Target, the YjbR protein from Actinomycetes: MNIDEVSRAALSLAGVRESSRAGRLKWALDGRLVARQIDDESVVIRTDFAEREQVLRAHPTTFFVPPRFDAHMMVVARLPDADPAAVTAAIHAAWELQRSA

Starting nanobody (VHH), numbered sequentially along the chain: QVQLVETGGGSVQAGDSLTLSCAASERIPISYVLGWYRQVPGKEREPVAALFLATGITNYADSVEGRFTISRDNAKNTMYLRMSSLKPEDTAVYYCAADEIPIDFNEWDYWGQGTQVTVSS

This is the structural model for those sequences.
């Protein structure tokens, strides 16, 4: 999976907008984070802690949480090694979370 | 656009206490992290404290843990840094910052313009 595929998945969701800062992409609903690019091969996806635990358990090769982000409600996906269906589902769940917020 | 404004800086003596305020122009979403950074001239900004709004979790730099307290007044859109037992090495410009998930130190969405704290021996 690559950044263009993440962008297509995020922009397919109603009201999601893409922006760029310092050469990195961000996808947000009304300014609330859905996903954010870390580098050329990795993205942060917004979660709550319950969903974070679920996706880390179900897809341990796709998702991880670096120690510096332990207190954040998110996961990181490394796109070259990712299950694309798992990443797309996580992006959709982030959008549902932000719709409810 | 959220605007952040620091107040409460000044000159104090070693051992004194000082409280900094950071007022936000509008309500910051609960998904955000609020932070304090400081910068000594000629050095990079360094993290001081963070408050995760959704959980209330706080983190502190080792050099300030036990002396500084970050807090927020939800009703006033204001966060605080209470600094006690100040040392000359705490002398710096202090910045408040806000971001939902800060990737790097220099890439927070919003920054204040800073307030000077000077601690004399």
């Amino acid at each position: 999976m690559n950044i263009d595929e993440v962008s297509r998945a995020a922009l397919s969701l109603a009201g999601v907008r893409e922006s760029s800062r310092a050469g990195r992409l961000k996808w947000a609903l009304d300014g609330r984070l859905v996903a954010r690019q870390i580098d050329d091969e990795s993205v942060v996806i917004r979660t709550d802690f319950a969903e974070r635990e679920q996706v880390l358990r179900a897809h341990p090769t796709t998702f991880f949480v670096p120690p510096r982000f332990d207190a954040h409600m998110m996961v990181v996906a490394r796109l070259p090694d990712a299950d694309p269906a798992a990443v797309t589902a996580a992006i959709h769940a982030a959008w549902e979370l932000q719709r409810s917020a | 656009q959220v605007q952040l404004v620091e107040t409460g800086g000044g000159s104090v003596q070693a051992g004194d206490s000082l409280t900094l305020s950071c007022a936000a122009s509008e309500r910051i979403p609960i998904s955000y992290v609020l932070g304090w950074y400081r910068q000594v001239p000629g050095k990079e900004r360094e993290p001081v404290a963070a408050l995760f709004l959704a959980t209330g979790i706080t983190n502190y730099a080792d050099s300030v843990e036990g002396r500084f307290t970050i807090s927020r007044d939800n009703a006033k859109n204001t966060m605080y840094l209470r600094m006690s037992s100040l040392k000359p090495e705490d002398t710096a410009v202090y910045y408040c910052a806000a971001d939902e998930i800060p990737i790097d130190f220099n890439e927070w969405d919003y920054w204040g313009q800073g307030t000077q704290v000077t601690v004399s021996s």

Every structure and effect described here was computed, and none was measured.

## Variant 1: Y32W and W108F

Mutating the binder with Y32W in CDR1 and W108F in CDR3 increased predicted affinity over the starting design. Before and after, position 32 only grazed target G31, as position 108 did target R21. Binder S31 gained a hydrogen bond to target R46, so the benefit may have been indirect, though neither mutation could be credited alone. Both were carried forward in the running best.

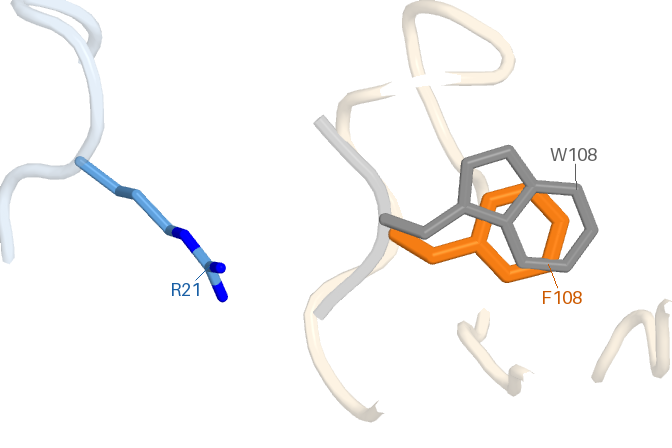
W108F beside target R21, with the old side chain in gray, the new one in orange and the target in blue. Here and below, any dashes link polar atoms that lie close in one sampled model; the text follows the consensus of the predictions, so the two can differ.

## Variant 2: D109N

D109N in CDR3 sharply decreased predicted affinity and was discarded. The aspartate had formed salt bridges with target R21, K26 and R36, plus a backbone hydrogen bond to R21. The variant could not be placed reliably on the target. Asparagine is similar in size but neutral, which suggested that this basic patch favored a negative charge.

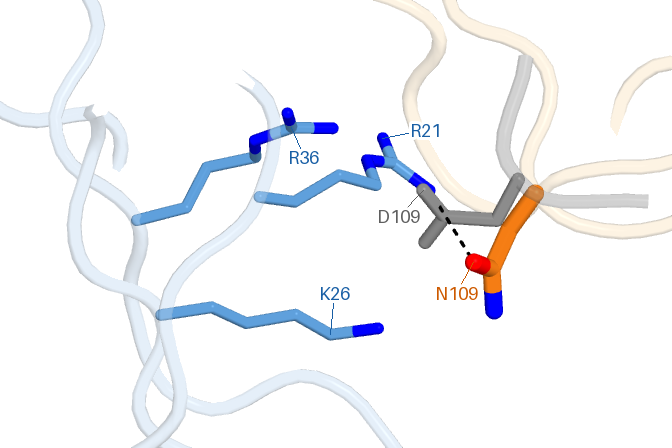
D109N with target R21, K26 and R36.

## Variant 3: E100D

Predicted affinity was essentially unchanged by E100D in CDR3. The shorter acid kept the salt bridge to target R46 and the packing against L33, but lost hydrogen bonds to target Q98 and the L33 backbone. Those bonds may have been dispensable, or offset by a new backbone hydrogen bond from binder S31 to target R46. The running best retained E100.

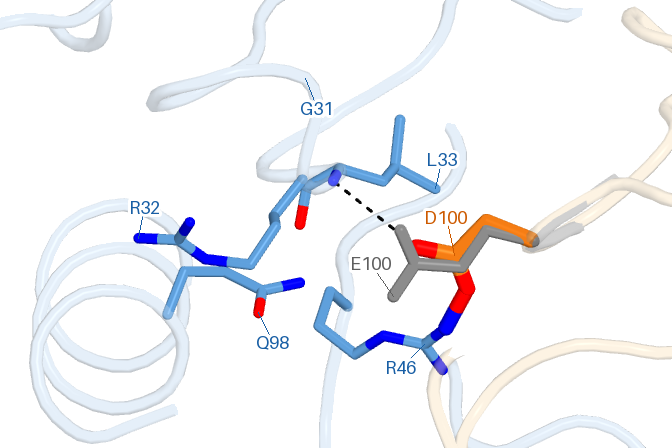
E100D with target L33, R46 and Q98.

## Variant 4: I103Y and D109Y

The CDR3 pair I103Y and D109Y caused a large decrease in predicted affinity and was dropped. I103 had rested against target R36 and I38, while D109 had paired with the basic patch. No dependable binding orientation emerged. Losing the charge was a plausible cause, although the bulkier ring at 103 could also have contributed.

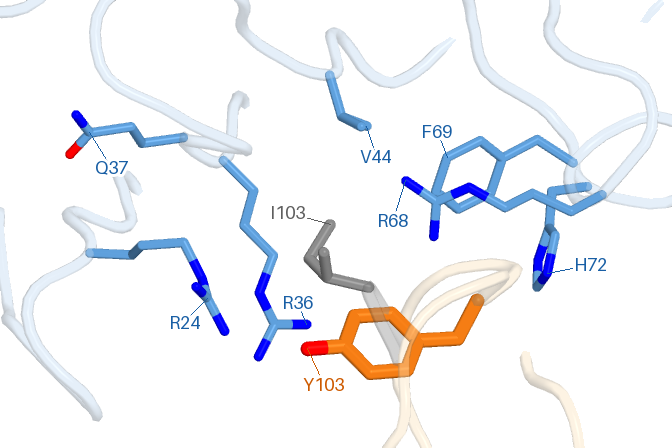
I103Y near target R24, R36 and F69, with the variant laid onto the earlier design's pose.

## Variant 5: D99N and F108T

With D99N and F108T in CDR3, predicted affinity decreased steeply, and the running best stood. D99 had made a salt bridge to target R36, whereas F108 had only brushed target R21. Neutralizing the acid seemed the likelier cause, but the mutations were not separated and the modelled complex was too uncertain to interpret.

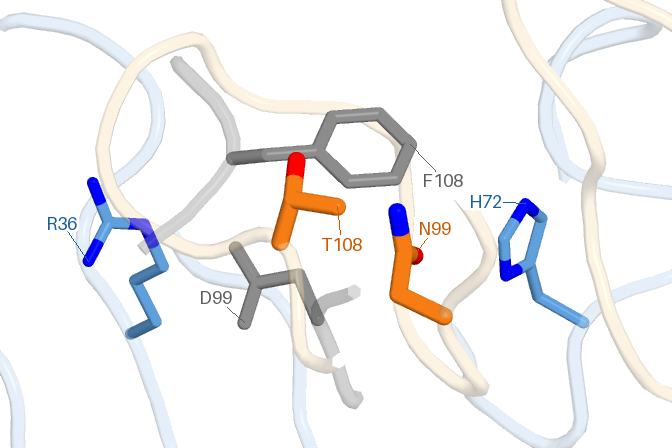
D99N and F108T with target R36 and H72.

## Variant 6: F52I

F52I in CDR2 greatly increased predicted affinity and entered the running best. Isoleucine lay against target A71 and H72, just as phenylalanine had, and binder I101 lost its contact with H72. The smaller, branched side chain may have fitted this target loop more comfortably, but the contacts did not explain so large a gain.

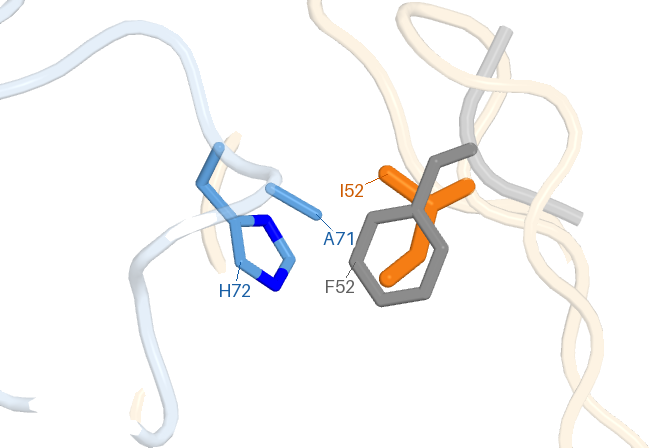
F52I with target A71 and H72.

## Variant 7: Y110L

Predicted affinity decreased with Y110L in CDR3, so the tyrosine stayed. It had made only glancing contact with target G31, and leucine made no consistent contact. Binder I103 also lost its packing against target R24, and binder D109 its salt bridge to target R36. The tyrosine may therefore have helped position the rest of the loop.

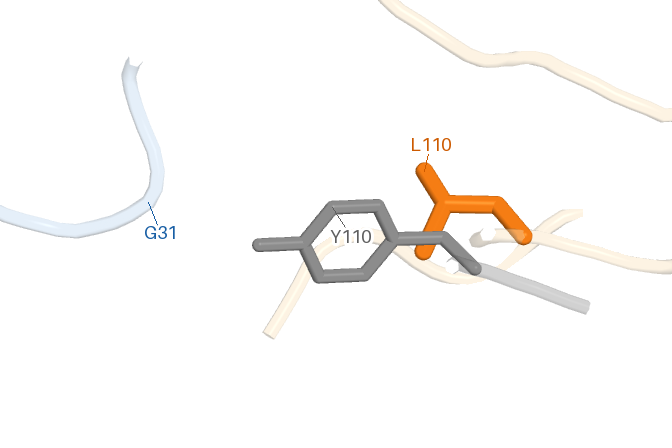
Y110L with target G31.

## Variant 8: T55V and I57R

Together, T55V and I57R in CDR2 increased predicted affinity, and both joined the running best. Valine, which has a methyl in place of threonine's hydroxyl, kept the contact with target A71 and added one with F49. At 57, an isoleucine that had skimmed target A71 gave way to an arginine that formed a salt bridge with target D70. Better nonpolar packing, the new charge pair or both could have been responsible.

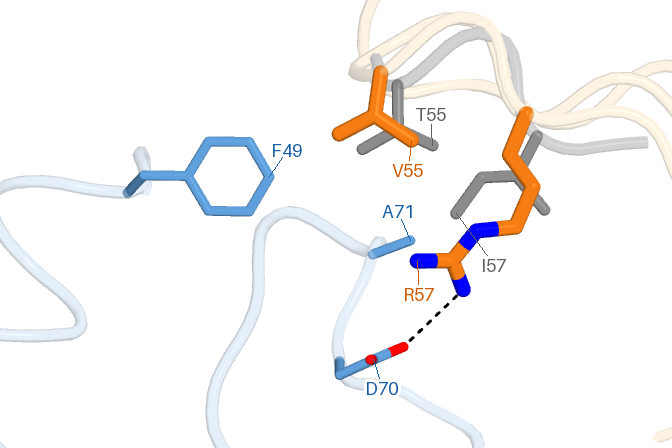
T55V and I57R with target F49, D70 and A71.

## Variant 9: S31N and A54W

Combining S31N in CDR1 with A54W in CDR2 decreased predicted affinity greatly, and neither was kept. N31 lay against target R46 and M73 but lacked serine's hydrogen bond to R46. W54 met target F49 and M73, as alanine had, yet binder I52 lost target A71 and binder V55 lost target F49. The large indole may have displaced its neighbors, although the missing hydrogen bond could also have mattered.

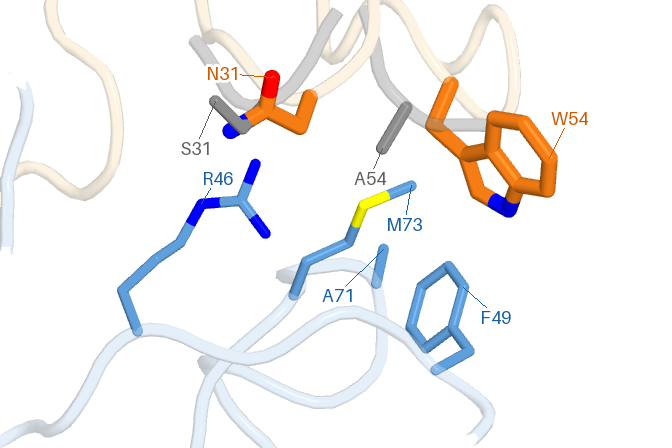
A54W and S31N with target R46, F49, A71 and M73.

## Variant 10: D109Y

On its own, D109Y produced a large decrease in predicted affinity and was rejected. Tyrosine leaned on target R21 and made a backbone hydrogen bond to it, but the salt bridges to target R21, K26 and R36 were gone. Aromatic packing was apparently a poor substitute for charge pairing here.

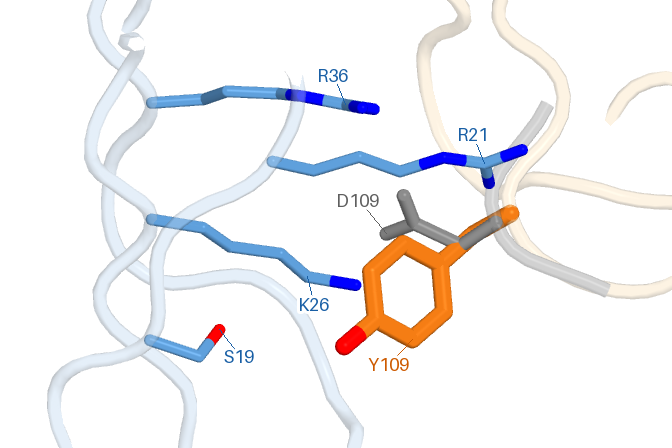
D109Y with target S19, R21, K26 and R36.

## Variant 11: I103E and E107Y

Predicted affinity decreased sharply with I103E and E107Y in CDR3, leaving the running best unchanged. E103 gave up the packing against target R36 and I38 and scarcely reached H72. Y107 exchanged a salt bridge with target R24 for packing against R21 and A22.

The rest of the loop shifted too. Binder I101 lost target L33 and V44, and packed against target R36 instead of hydrogen bonding to it. New contacts from binder D99 to target K26 and binder P102 to target H72 evidently did not compensate.

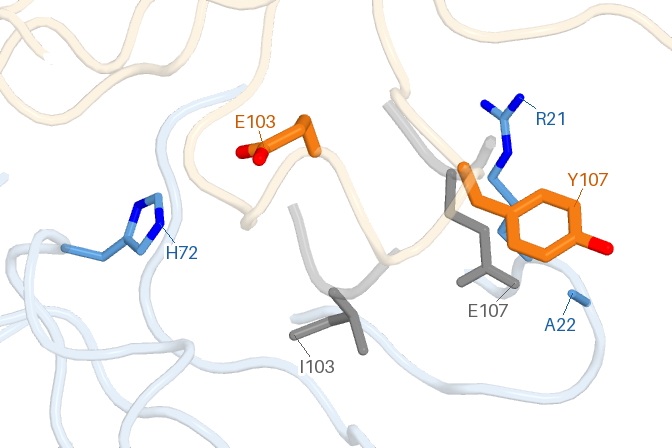
I103E and E107Y with target R21, A22 and H72, the old binder laid onto the new pose.

## Variant 12: R57I and F108W

R57I and F108W, both returns to starting residues, strongly decreased predicted affinity. I57 had no stable contact to replace the salt bridge with target D70, while W108 made a backbone hydrogen bond to target R21, which phenylalanine had only grazed. The lost charge pair was the more obvious explanation, though it was not isolated. R57 and F108 were retained.

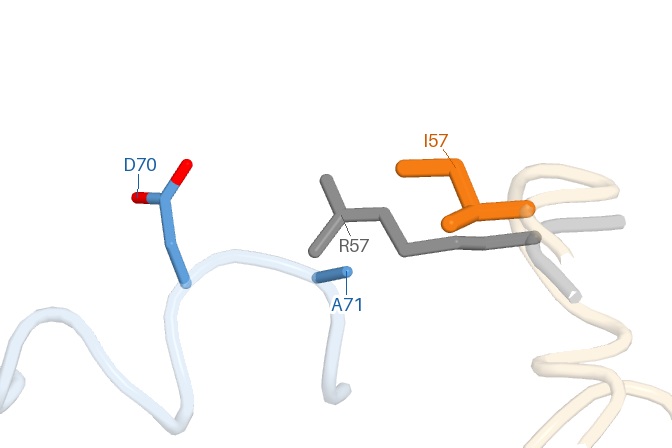
R57I with target D70 and A71.

## Variant 13: D109L

D109L brought a steep decrease in predicted affinity and was set aside. Leucine made only marginal contact with target R21 and K26 and could form none of aspartate's salt bridges. Like the asparagine and tyrosine results, this pointed to the value of an acid facing the basic patch.

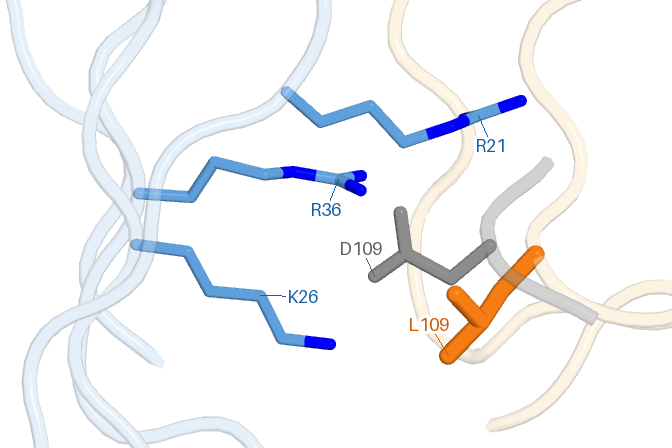
D109L with target R21, K26 and R36.

## Variant 14: V55T and D99A

V55T in CDR2 with D99A in CDR3 greatly decreased predicted affinity, so neither went forward. T55 still touched target F49 and A71, but A99 lost the salt bridge to target R36. Although binder R57 gained contact with target A71, binder S31 lost its hydrogen bond to target R46, and binder I101 came away from target V44 and F69. As in variant 5, removing the charge at 99 was the likelier cause, but again a second mutation was present.

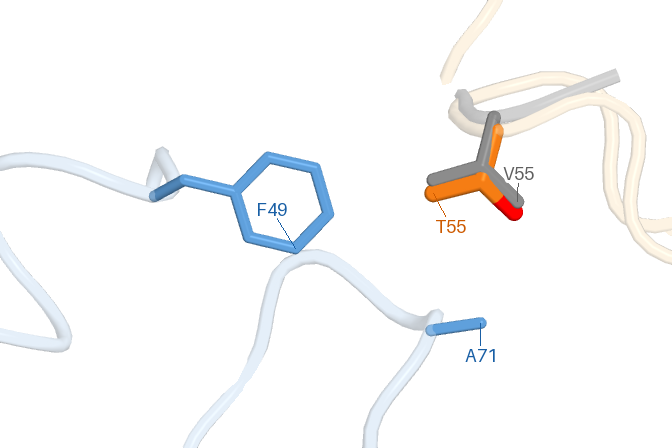
V55T with target F49 and A71.

## Variant 15: I101L

After I101L in CDR3, predicted affinity decreased by a wide margin, and isoleucine was kept. Leucine preserved the packing against target L33, V44, F69 and M74 and the backbone hydrogen bond to R36. It even added target H72, while binder I103 gained a backbone hydrogen bond to target R68. These contacts did not account for the decrease. Possibly isoleucine's branching near the backbone better suited the pocket or the loop's shape.

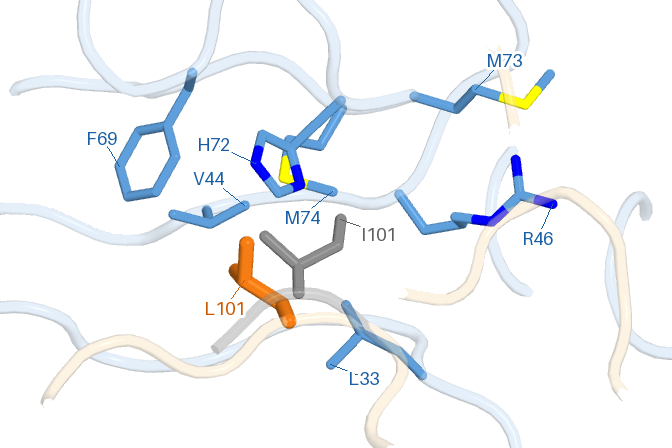
I101L with target L33, V44, F69, H72 and M74.

## Variant 16: S31Y and D109W

The mutations S31Y and D109W decreased predicted affinity and were not adopted. W109 lay against target R21 without the aspartate's salt bridges. Y31 lost serine's hydrogen bond to target R46, but packed against target L33, R46 and M73 and hydrogen bonded to Q98 and the L33 backbone.

Binder E100 left target R46 and Q98 to pair with K26, and binder D99 paired with target R21. Binder I30 gained target M73, while binder I101 lost target V44. The redirected acids or the new tyrosine contacts might explain why the decrease was milder than in other variants lacking D109.

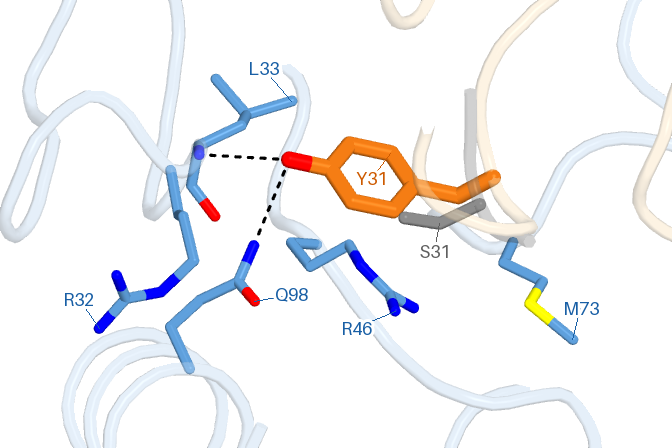
S31Y with target L33, R46, M73 and Q98.

## Variant 17: V55M and E100M

Introducing V55M in CDR2 and E100M in CDR3 led to a large decrease in predicted affinity, and both were dropped. V55 had sat against target F49 and A71, and E100 had engaged target L33, R46 and Q98. The variant's placement was too uncertain to assign new contacts. Since aspartate had been tolerated at 100, charge loss was a reasonable suspect, though the longer side chain at 55 could not be excluded.

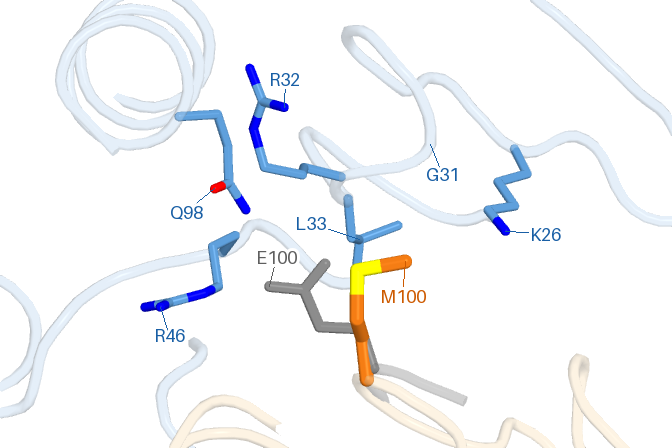
E100M with target K26, L33, R46 and Q98.

## Variant 18: Y110N

Y110N in CDR3 decreased predicted affinity and was not kept. Tyrosine had lightly touched target K26 and G31, whereas asparagine had no lasting contact, and binder I101 picked up target H72. These small changes explained little, but the similar result with leucine suggested that the tyrosine supported the loop.

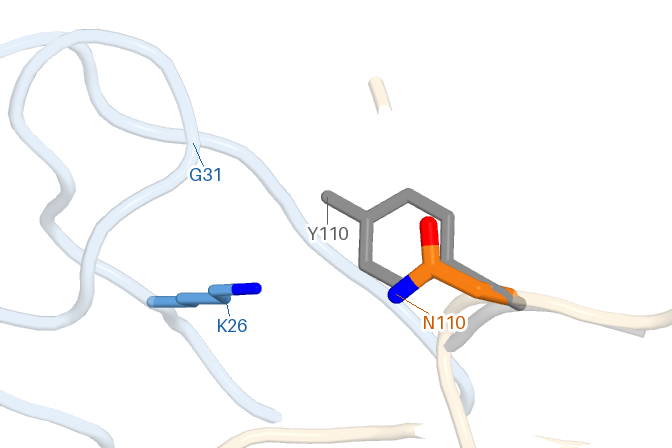
Y110N with target K26 and G31.

## The overall best design

Variant 8 was the overall best. It carried Y32W, F52I, T55V, I57R and W108F, with a large increase in predicted affinity over the start and a confidently modelled interface.

Final sequence: QVQLVETGGGSVQAGDSLTLSCAASERIPISWVLGWYRQVPGKEREPVAALILAVGRTNYADSVEGRFTISRDNAKNTMYLRMSSLKPEDTAVYYCAADEIPIDFNEFDYWGQGTQVTVSS

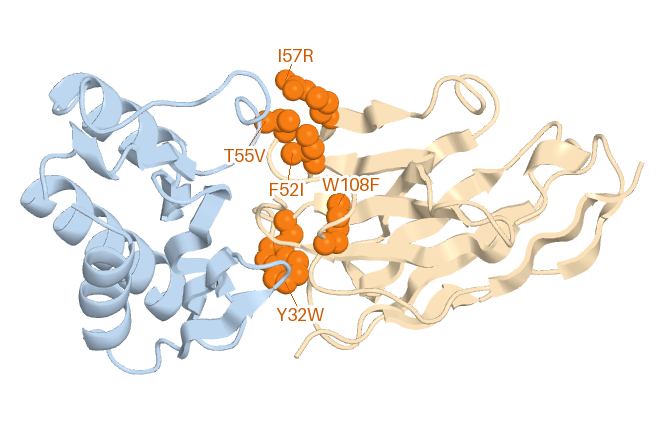
The whole final complex, with the target in pale blue, the binder in pale orange and side chains that differ from the start as orange spheres.

## What the target wanted from a binder

The predictions favored an acidic CDR3 around a hydrophobic anchor. Binder D109 paired with target R21, K26 and R36, and every variant that replaced it lost predicted affinity. Binder D99, E100 and E107 paired with target R36, R46 and R24, respectively, although the evidence for needing those charges came only from double mutations. Either acid served at 100. Binder I101 sat among target L33, V44, F69 and M74, where even leucine was disfavored, and binder I103 covered target R36 and I38.

In CDR2, the predictions favored compact nonpolar side chains, with binder I52, A54 and V55 against the target surface formed by F49, A71, H72 and M73. Beside them, binder R57 paired with target D70, and in CDR1, S31 hydrogen bonded to target R46. Only F52I was shown to help on its own.

The changes to avoid, by these predictions, were neutralizing the CDR3 acids, reshaping I101, replacing Y110 despite its sparse contacts and, less certainly, adding bulk at binder positions 54 and 55.